The binder, a nanobody, covered a mostly helical surface of a VacJ-like lipoprotein from Verrucomicrobiota, where exposed hydrophobic side chains lay among acidic and basic ones. Every structure and effect on binding described here was a prediction, at best a reasonable guess, and none was measured.

Target sequence: MKIQQLYRILFLATTVTSVAIAQDDAIDLDDLFADEFEEQSTVTINDPLEKYNRAIFKFNDSVYTSLVKPVARTYSNVMPDRVERGIENVFKNLKYPSRLVGNILQGRFGQAGKETGKFALNTTVGIGGIFRPSDDFEGLQTHDEDVGQAFARWGFGHGFYLVLPFTGPTSLRDFVGDFVDDAVEPINEPWSQIEDDTDRLILRVIEITNRLPAIMELYDSMRRSAIDPYSSVRDAYAQRRARQVAQ

Starting binder: QVQLQESGGGLVQAGGSLRLSCAAAGRTYGIYAIGWFRQAPGKEREFVGTMNLDSGGTYYADSVKGRFIISRDNAKNTVYLQMNSLKPEDTAVYYCAARAEDYYFPIRATYWGQGTQVTVSS

A model of the two together, with the target as the first chain:
């Protein structure tokens, strides 16, 4: 029952929030961020499958140009930025269980409490997550956490770089982590309360389409500046994941 | 496209204070960090400090630690650099930079402002 589950979630969120106080551990970001702006980067990822990954990257680039970019441009032209943000916020709010699991697996219980407080506030006062009143409270700010980050904190390296069709860059570690993250997502089975497989697909299409304008802007910017787009994306992946783990 | 505009630069006496602003306009999706940089005449651009926009955490270069403070106003999409106890060595053009990524697709873009002149007289 969604209403009863909402009350239970809000009750649990209030209880966890009252006991959860966490130290911000973003101090390591200075080294990673400064390294990112220098010409030399020490953050790399092993790429033994480069020829295969480049082929998949070219396929994904073709899909981007032929399908993704036209759709993104049309959606961006007709959808107000405020509506795009509201839809994005709702989906971010729905991913709370994944962020909670990621924090708990890393032993970051203070961050887990902050995530619960954000979810409760944004769901109630923020009208299901459309608005994010939690952004106005410094005590509720958190980093997005996932299972791949937990594996990294446990000492697991990336393994090797992979480019997947349609979904793009990952690594062996993060691919396994993504599988676990997907398993706890509320839209996916077994957690989903959406009865029709068609309705779940429609929600995924809405989520993906709503993100396309931002992806288009970023991808086009990278393509304009990169000598080798493949290695640019690979290096950005490695550096982004290092930052996320350090946060 | 994201447009960054620095403001607040000018001439100030040694030991004085100045606050720079970096206002972001346009689509700000995926911006996760704002950095401040400076470039003195005849020198390479150097890192000053950065703020993680998710946590609010800040990090500073050793040359400015304790004197410069980065803060933000989310409602105005603006990040500030409060510069205290200014020295003549702090004279430079100050730039803000924004790094943007998508949560799922690791495409990185860096956006730079045009810079604002800060001059510290002795």
């Amino acid at each position: 029952m969604k209403i009863q589950q909402l009350y239970r979630i809000l009750f649990l969120a209030t209880t966890v929030t009252s006991v959860a106080i966490a130290q911000d551990d973003a101090i390591d970001l200075d080294d990673l961020f400064a390294d990112e702006f220098e010409e030399q980067s020490t953050v790399t990822i092993n790429d033994p499958l480069e020829k295969y990954n480049r082929a998949i990257f070219k396929f994904n680039d073709s899909v981007y140009t032929s399908l993704v970019k036209p759709v993104a441009r049309t959606y961006s032209n007709v959808m107000p930025d405020r509506v795009e943000r509201g839809i994005e916020n709702v989906f971010k709010n729905l991913k709370y269980p994944s962020r909670l699991v990621g924090n708990i697996l890393q032993g970051r219980f203070g961050q887990a409490g902050k995530e619960t407080g954000k979810f409760a506030l944004n769901t109630t006062v923020g009208i299901g997550g459309i608005f994010r009143p939690s952004d106005d409270f410094e005590g509720l700010q958190t980093h997005d956490e996932d299972v791949g980050q937990a594996f990294a904190r446990w000492g697991f390296g990336h393994g090797f770089y992979l480019v997947l069709p349609f979904t793009g860059p990952t690594s062996l570690r993060d691919f396994v982590g993504d599988f676990v993250d997907d398993a706890v997502e509320p839209i996916n089975e077994p957690w989903s309360q959406i009865e029709d497989d068609t309705d779940r697909l429609i929600l995924r299409v809405i989520e993906i389409t709503n993100r396309l304008p931002a992806i288009m802007e970023l991808y086009d910017s990278m393509r304009r500046s990169a000598i080798d787009p493949y290695s640019s994306v690979r290096d950005a992946y490695a550096q982004r994941r290092a930052r996320q783990v350090a946060q | 496209q994201v447009q960054l505009q620095e403001s607040g630069g000018g001439l100030v006496q040694a030991g004085g204070s100045l606050r720079l602003s970096c206002a972001a306009a346009g689509r700000t999706y995926g911006i996760y960090a704002i950095g401040w940089f400076r470039q003195a005449p005849g020198k390479e651009r150097e890192f000053v400090g950065t703020m993680n926009l998710d946590s609010g955490g800040t990090y500073y270069a050793d040359s400015v630690k304790g004197r410069f403070i980065i803060s933000r106003d989310n409602a105005k999409n603006t990040v500030y650099l409060q510069m205290n106890s200014l020295k003549p060595e702090d004279t430079a053009v100050y730039y803000c930079a924004a790094r943007a990524e998508d949560y799922y697709f690791p495409i990185r873009a860096t956006y730079w402002g045009q810079g604002t002149q800060v001059t510290v007289s002795s």

Numbering runs sequentially along each chain and follows no antibody scheme. Edited positions always belong to the binder.

Round 1 changed Y to W at position 29 in CDR1, where the tyrosine had rested on target A214. The variant's predicted affinity rose above the starting design's, and the edit was kept. The tryptophan lay against target R85 and hydrogen-bonded to E88. Its broad ring probably suited the long arginine side chain while also supplying an NH donor.

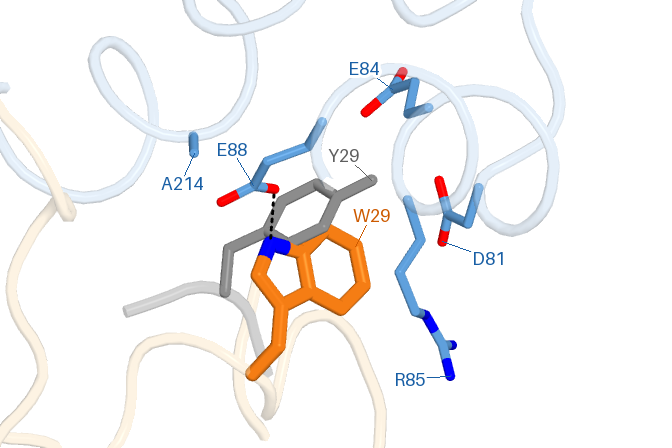
Y to W at position 29 near target R85, E88 and A214, with the old side chain gray, the new one orange and target residues blue. These views use one predicted model apiece and draw its polar contacts as dashes; the description keeps to bonds found in a majority of the models.

Round 2 changed Y to F at position 104 in CDR3, where the tyrosine had touched target K95 and R211 and made a backbone hydrogen bond to R240. Predicted affinity fell relative to the best design so far, so tyrosine stayed. The variant could not be placed reliably. A wholly nonpolar ring may have suited these charged surroundings poorly.

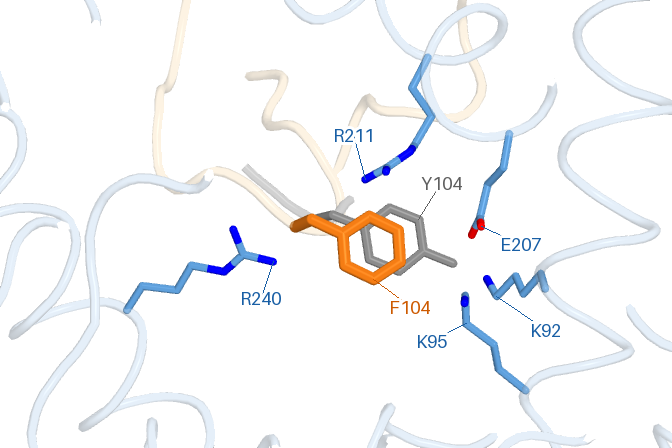
Y to F at position 104, with target K95, R211 and R240.

Round 3 changed Y to W at position 32 in CDR1, whose tyrosine had hydrogen-bonded to target E36 and leaned on R243. With this edit, modelled affinity dropped, and it was discarded. No dependable binding geometry emerged, so the lost hydroxyl and the added bulk were only possible explanations.

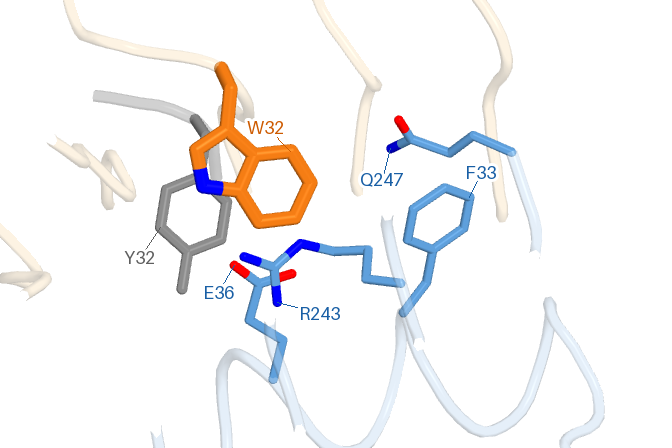
Y to W at position 32, with target E36 and R243.

Round 4 combined G to F at position 30 in CDR1 with F to Y at position 105 and R to E at position 108 in CDR3. The glycine had made no lasting contact, the phenylalanine had touched target P169 and I215, and the arginine had met A236 and Q239. Predicted affinity climbed above the best design so far, and all three were carried forward. The binder shifted: F30 covered target A214, Y105 lay on P169 and Y219, and E108 formed a salt bridge with R243. Binder W29 also reached target D81 and E84. Extra packing and better charge matching were both plausible, but no single edit could be credited.

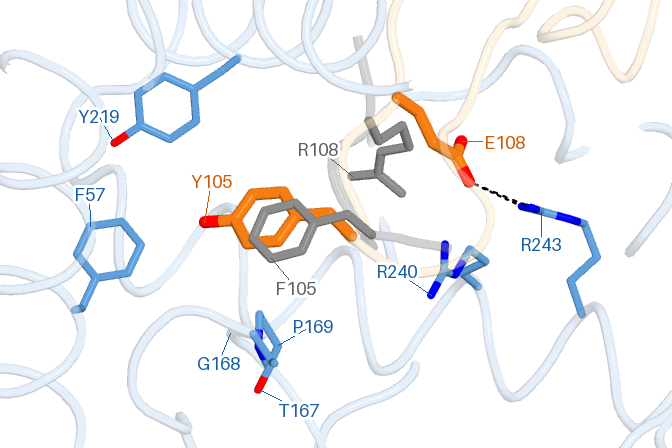
F to Y at position 105 and R to E at position 108, with target P169, Y219, R240 and R243.

Round 5 changed Y to W at position 104, then lying against target K95 and R211. Expected affinity stayed about level, and tyrosine was retained. The tryptophan settled on target T167, I208 and I215 instead. Unlike phenylalanine, both tolerated rings carried a hydrogen-bond donor, although new hydrophobic packing might equally have compensated here.

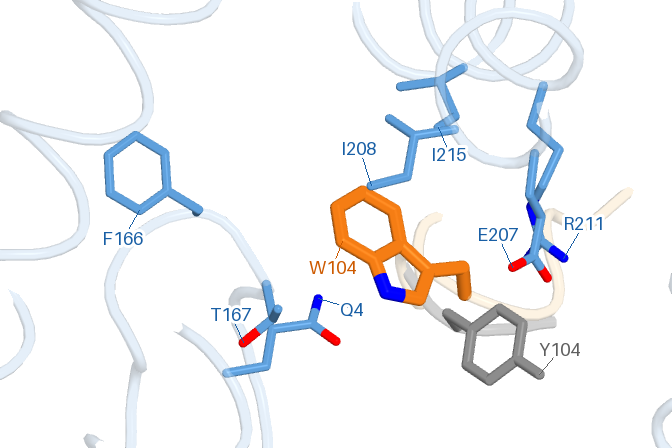
Y to W at position 104, with target T167, I208, R211 and I215.

Round 6 changed Y to H at position 59 in CDR2, where the tyrosine had covered target F33 and A34. With histidine in place, computed affinity held, and the edit was not adopted. The smaller ring touched only A34, suggesting that this position's contact with F33 contributed little.

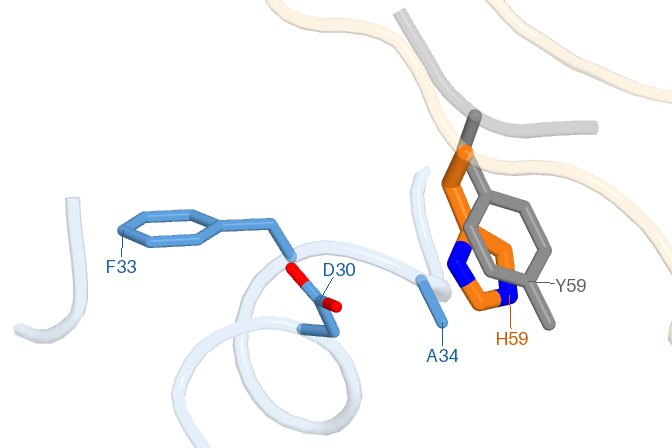
Y to H at position 59, with target D30, F33 and A34.

Round 7 changed N to D at position 52 in CDR2, which had rested against target H143. The variant's predicted affinity exceeded that of the best design so far, and the edit was kept. Aspartate preserved the contact and added a hydrogen bond to H143. A carboxylate of nearly the same size was probably a better acceptor for the histidine's NH.

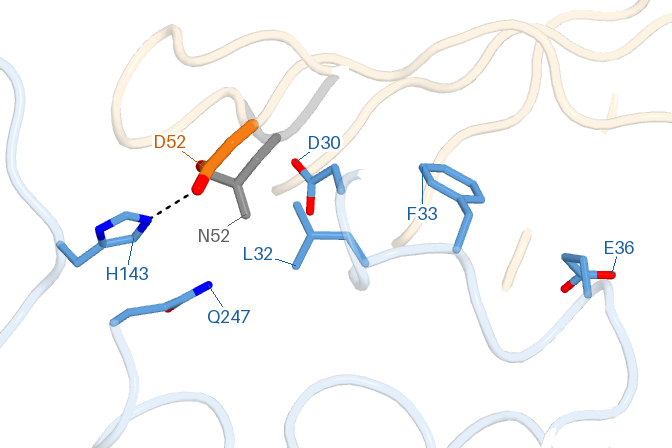
N to D at position 52, with target F33, H143 and Q247.

Round 8 changed I to W at position 107 in CDR3, which had sat against target L218, M222 and V233. Modelled affinity was essentially unchanged, so isoleucine stayed. Tryptophan additionally reached target Y64, I215 and Y219, but binder Y104 lost its hydrogen bonds to target K95 and E207. The gains and losses may have cancelled.

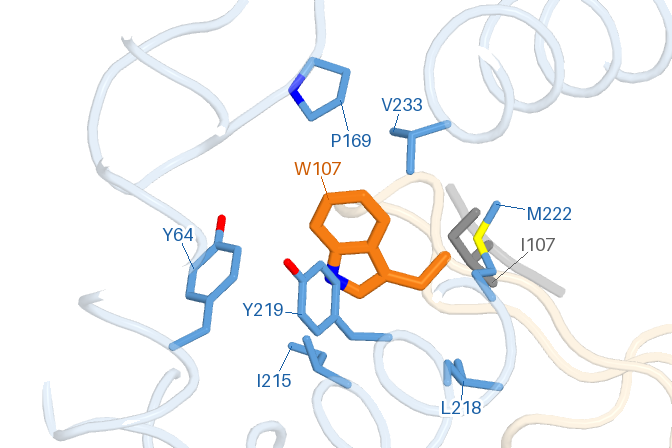
I to W at position 107, with target Y64, L218, Y219, M222 and V233.

Round 9 paired I to V at position 34 in CDR1 with Y to K at position 111 in CDR3. The isoleucine had lacked a stable target contact, while the tyrosine had hydrogen-bonded to target E217. Together the edits raised predicted affinity, and both were kept. V34 only grazed target F37, and K111 found no regular partner, so the contacts did not explain the gain.

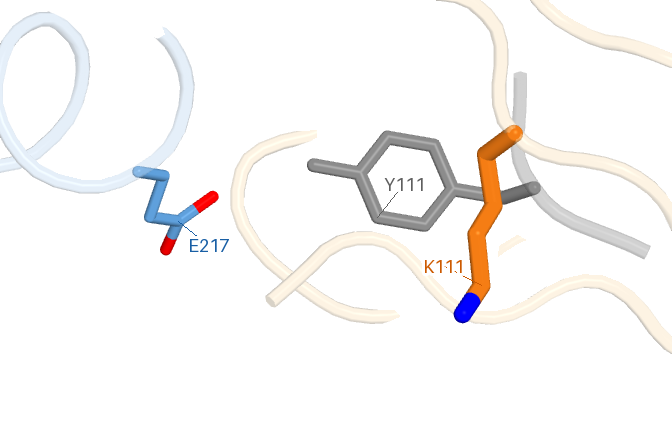
Y to K at position 111, with target E217.

Round 10 changed W to Y at position 29, where the tryptophan had spanned target D81, E84, R85 and E88. Predicted affinity sank far below the best design so far, and tryptophan stayed. The variant had no trustworthy placement on the target. In line with round 1, the larger ring seemed to anchor this edge of the interface.

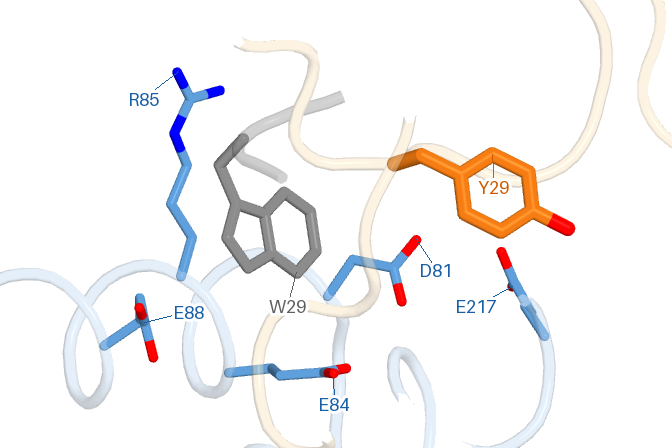
W to Y at position 29, laid onto the earlier design's pose, with target D81, E84, R85 and E88.

Round 11 combined S to K at position 55 in CDR2 with A to P at position 100 and I to Y at position 107 in CDR3. The serine had hydrogen-bonded to target H143, the alanine had brushed L218, and the isoleucine had contacted L218, Y219 and M222. Expected affinity fell sharply, and the set was rejected. The binder moved, with K55 along target Q141 to H143, P100 on L218, and Y107 out beside E38 and E39. Salt bridges from binder R99 and E101 disappeared. Leaving the hydrophobic patch was probably costly, but any of the edits, including the backbone-stiffening proline, could have caused the move.

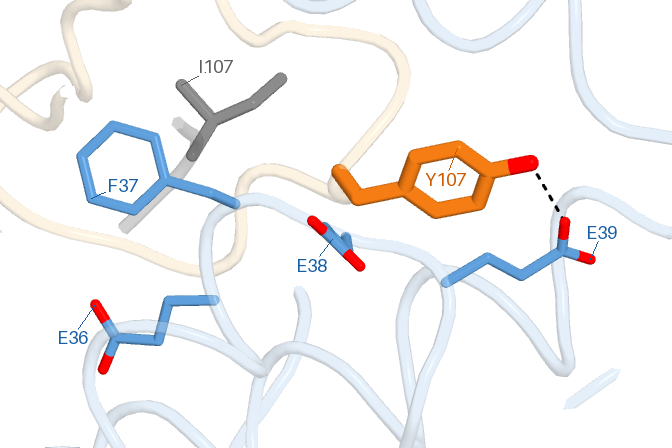
I to Y at position 107, with the old binder laid onto the new pose and target E36, F37, E38 and E39.

Round 12 changed E to Q at position 108, whose glutamate then formed a salt bridge with target R240 but also sat near the acidic E36. With glutamine there, computed affinity held steady, and glutamate was retained. Q108 still lay against R240. Removing the charge presumably gave up an attraction and a repulsion of similar size.

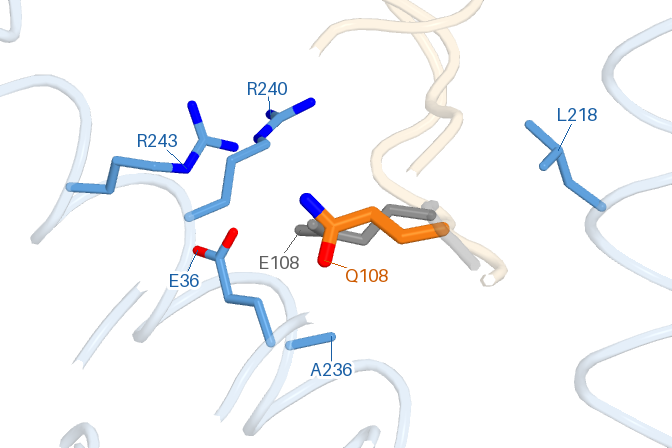
E to Q at position 108, with target E36, R240 and R243.

Round 13 paired A to I at position 33 in CDR1 with D to Y at position 52. The alanine had touched target F33 and F37, and the aspartate had met F33 and hydrogen-bonded to H143 and Q247. Predicted affinity dropped below the best design so far, and neither edit was kept. I33 contacted target E36 and F37, while Y52 reached R243 and bonded to E36 in place of H143. Binder I33 and T50 no longer touched target F33, so the added bulk may have crowded that site, though the edits were not tested apart.

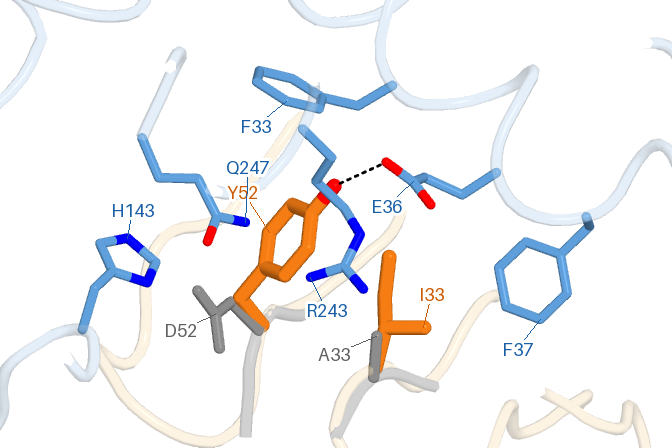
A to I at position 33 and D to Y at position 52, with target F33, E36, F37 and H143.

Round 14 paired W to Y at position 29 with F to G at position 30. The tryptophan had covered target D81, E84, R85 and E88, and the phenylalanine E88 and A214. Modelled affinity fell a long way, and both edits were discarded. Y29 merely skimmed R85 and E88, and G30 held no contact. Because the edit at position 29 had done comparable harm alone, the value of F30 remained unresolved.

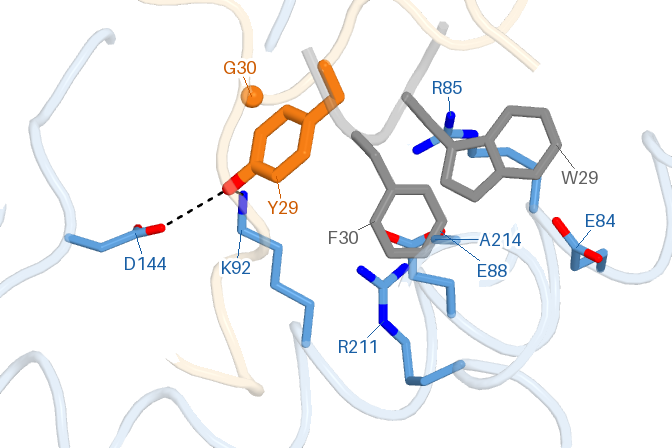
W to Y at position 29 and F to G at position 30, with target E84, R85, E88 and A214.

Round 15 changed V to I at position 34, which had only lightly touched target F37. With isoleucine restored, predicted affinity held, and valine stayed. The contact remained just as faint. This pointed to the edit at position 111 as the likelier source of the gain in round 9, perhaps through lysine's long-range attraction to nearby acidic target residues.

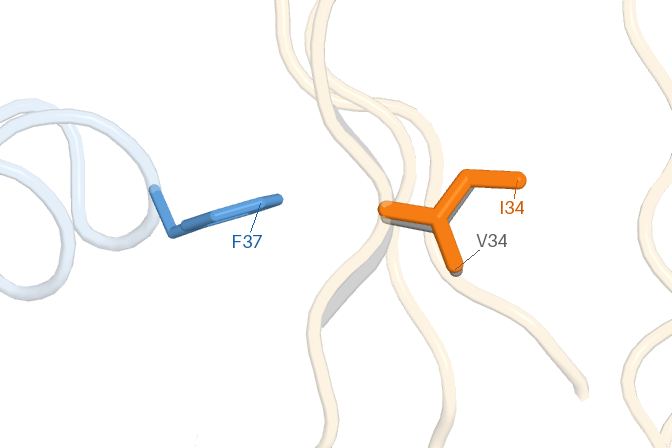
V to I at position 34, with target F37.

The best design overall came from round 9 and carried W29, F30, V34, D52, Y105, E108 and K111. It was predicted to bind far better than the start, with a confidently modelled interface.

Final binder: QVQLQESGGGLVQAGGSLRLSCAAAGRTWFIYAVGWFRQAPGKEREFVGTMDLDSGGTYYADSVKGRFIISRDNAKNTVYLQMNSLKPEDTAVYYCAARAEDYYYPIEATKWGQGTQVTVSS

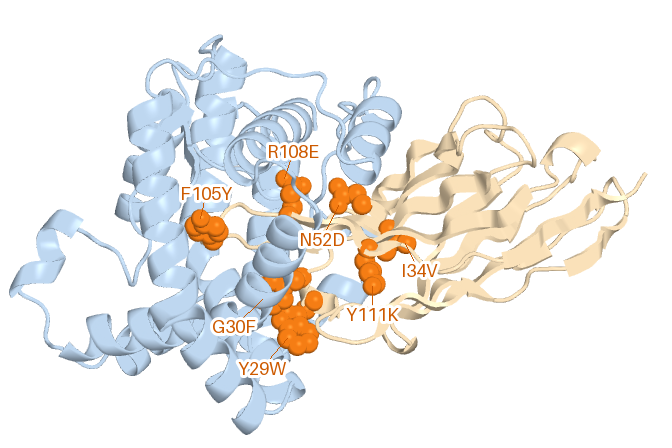
The final complex, with the target pale blue, the binder pale orange and side chains that differ from the start as orange spheres.

For this target, the predictions most clearly favored tryptophan at binder position 29, spread across the helix from target D81 to E88. They also favored tyrosine at binder position 32 beside target E36, a small acceptor such as aspartate at 52 facing target H143, and an aromatic ring with a donor at 104. Binder F30 covered target A214, and binder Y105, P106 and I107 covered the hydrophobic patch around target P169, L218 and Y219, although their individual contributions were not isolated. Salt bridges joined binder R27, R99, E101 and D102 to target E84, E39, R240 and R211, respectively. Binder positions 34, 59, 107 and 108 each tolerated an alternative, and lysine was probably preferable to tyrosine at 111.

The predictions argued against shrinking binder position 29 to tyrosine, placing tryptophan at 32 or phenylalanine at 104, enlarging 33 and 52 together, and making combined edits that drew position 107 off its hydrophobic patch.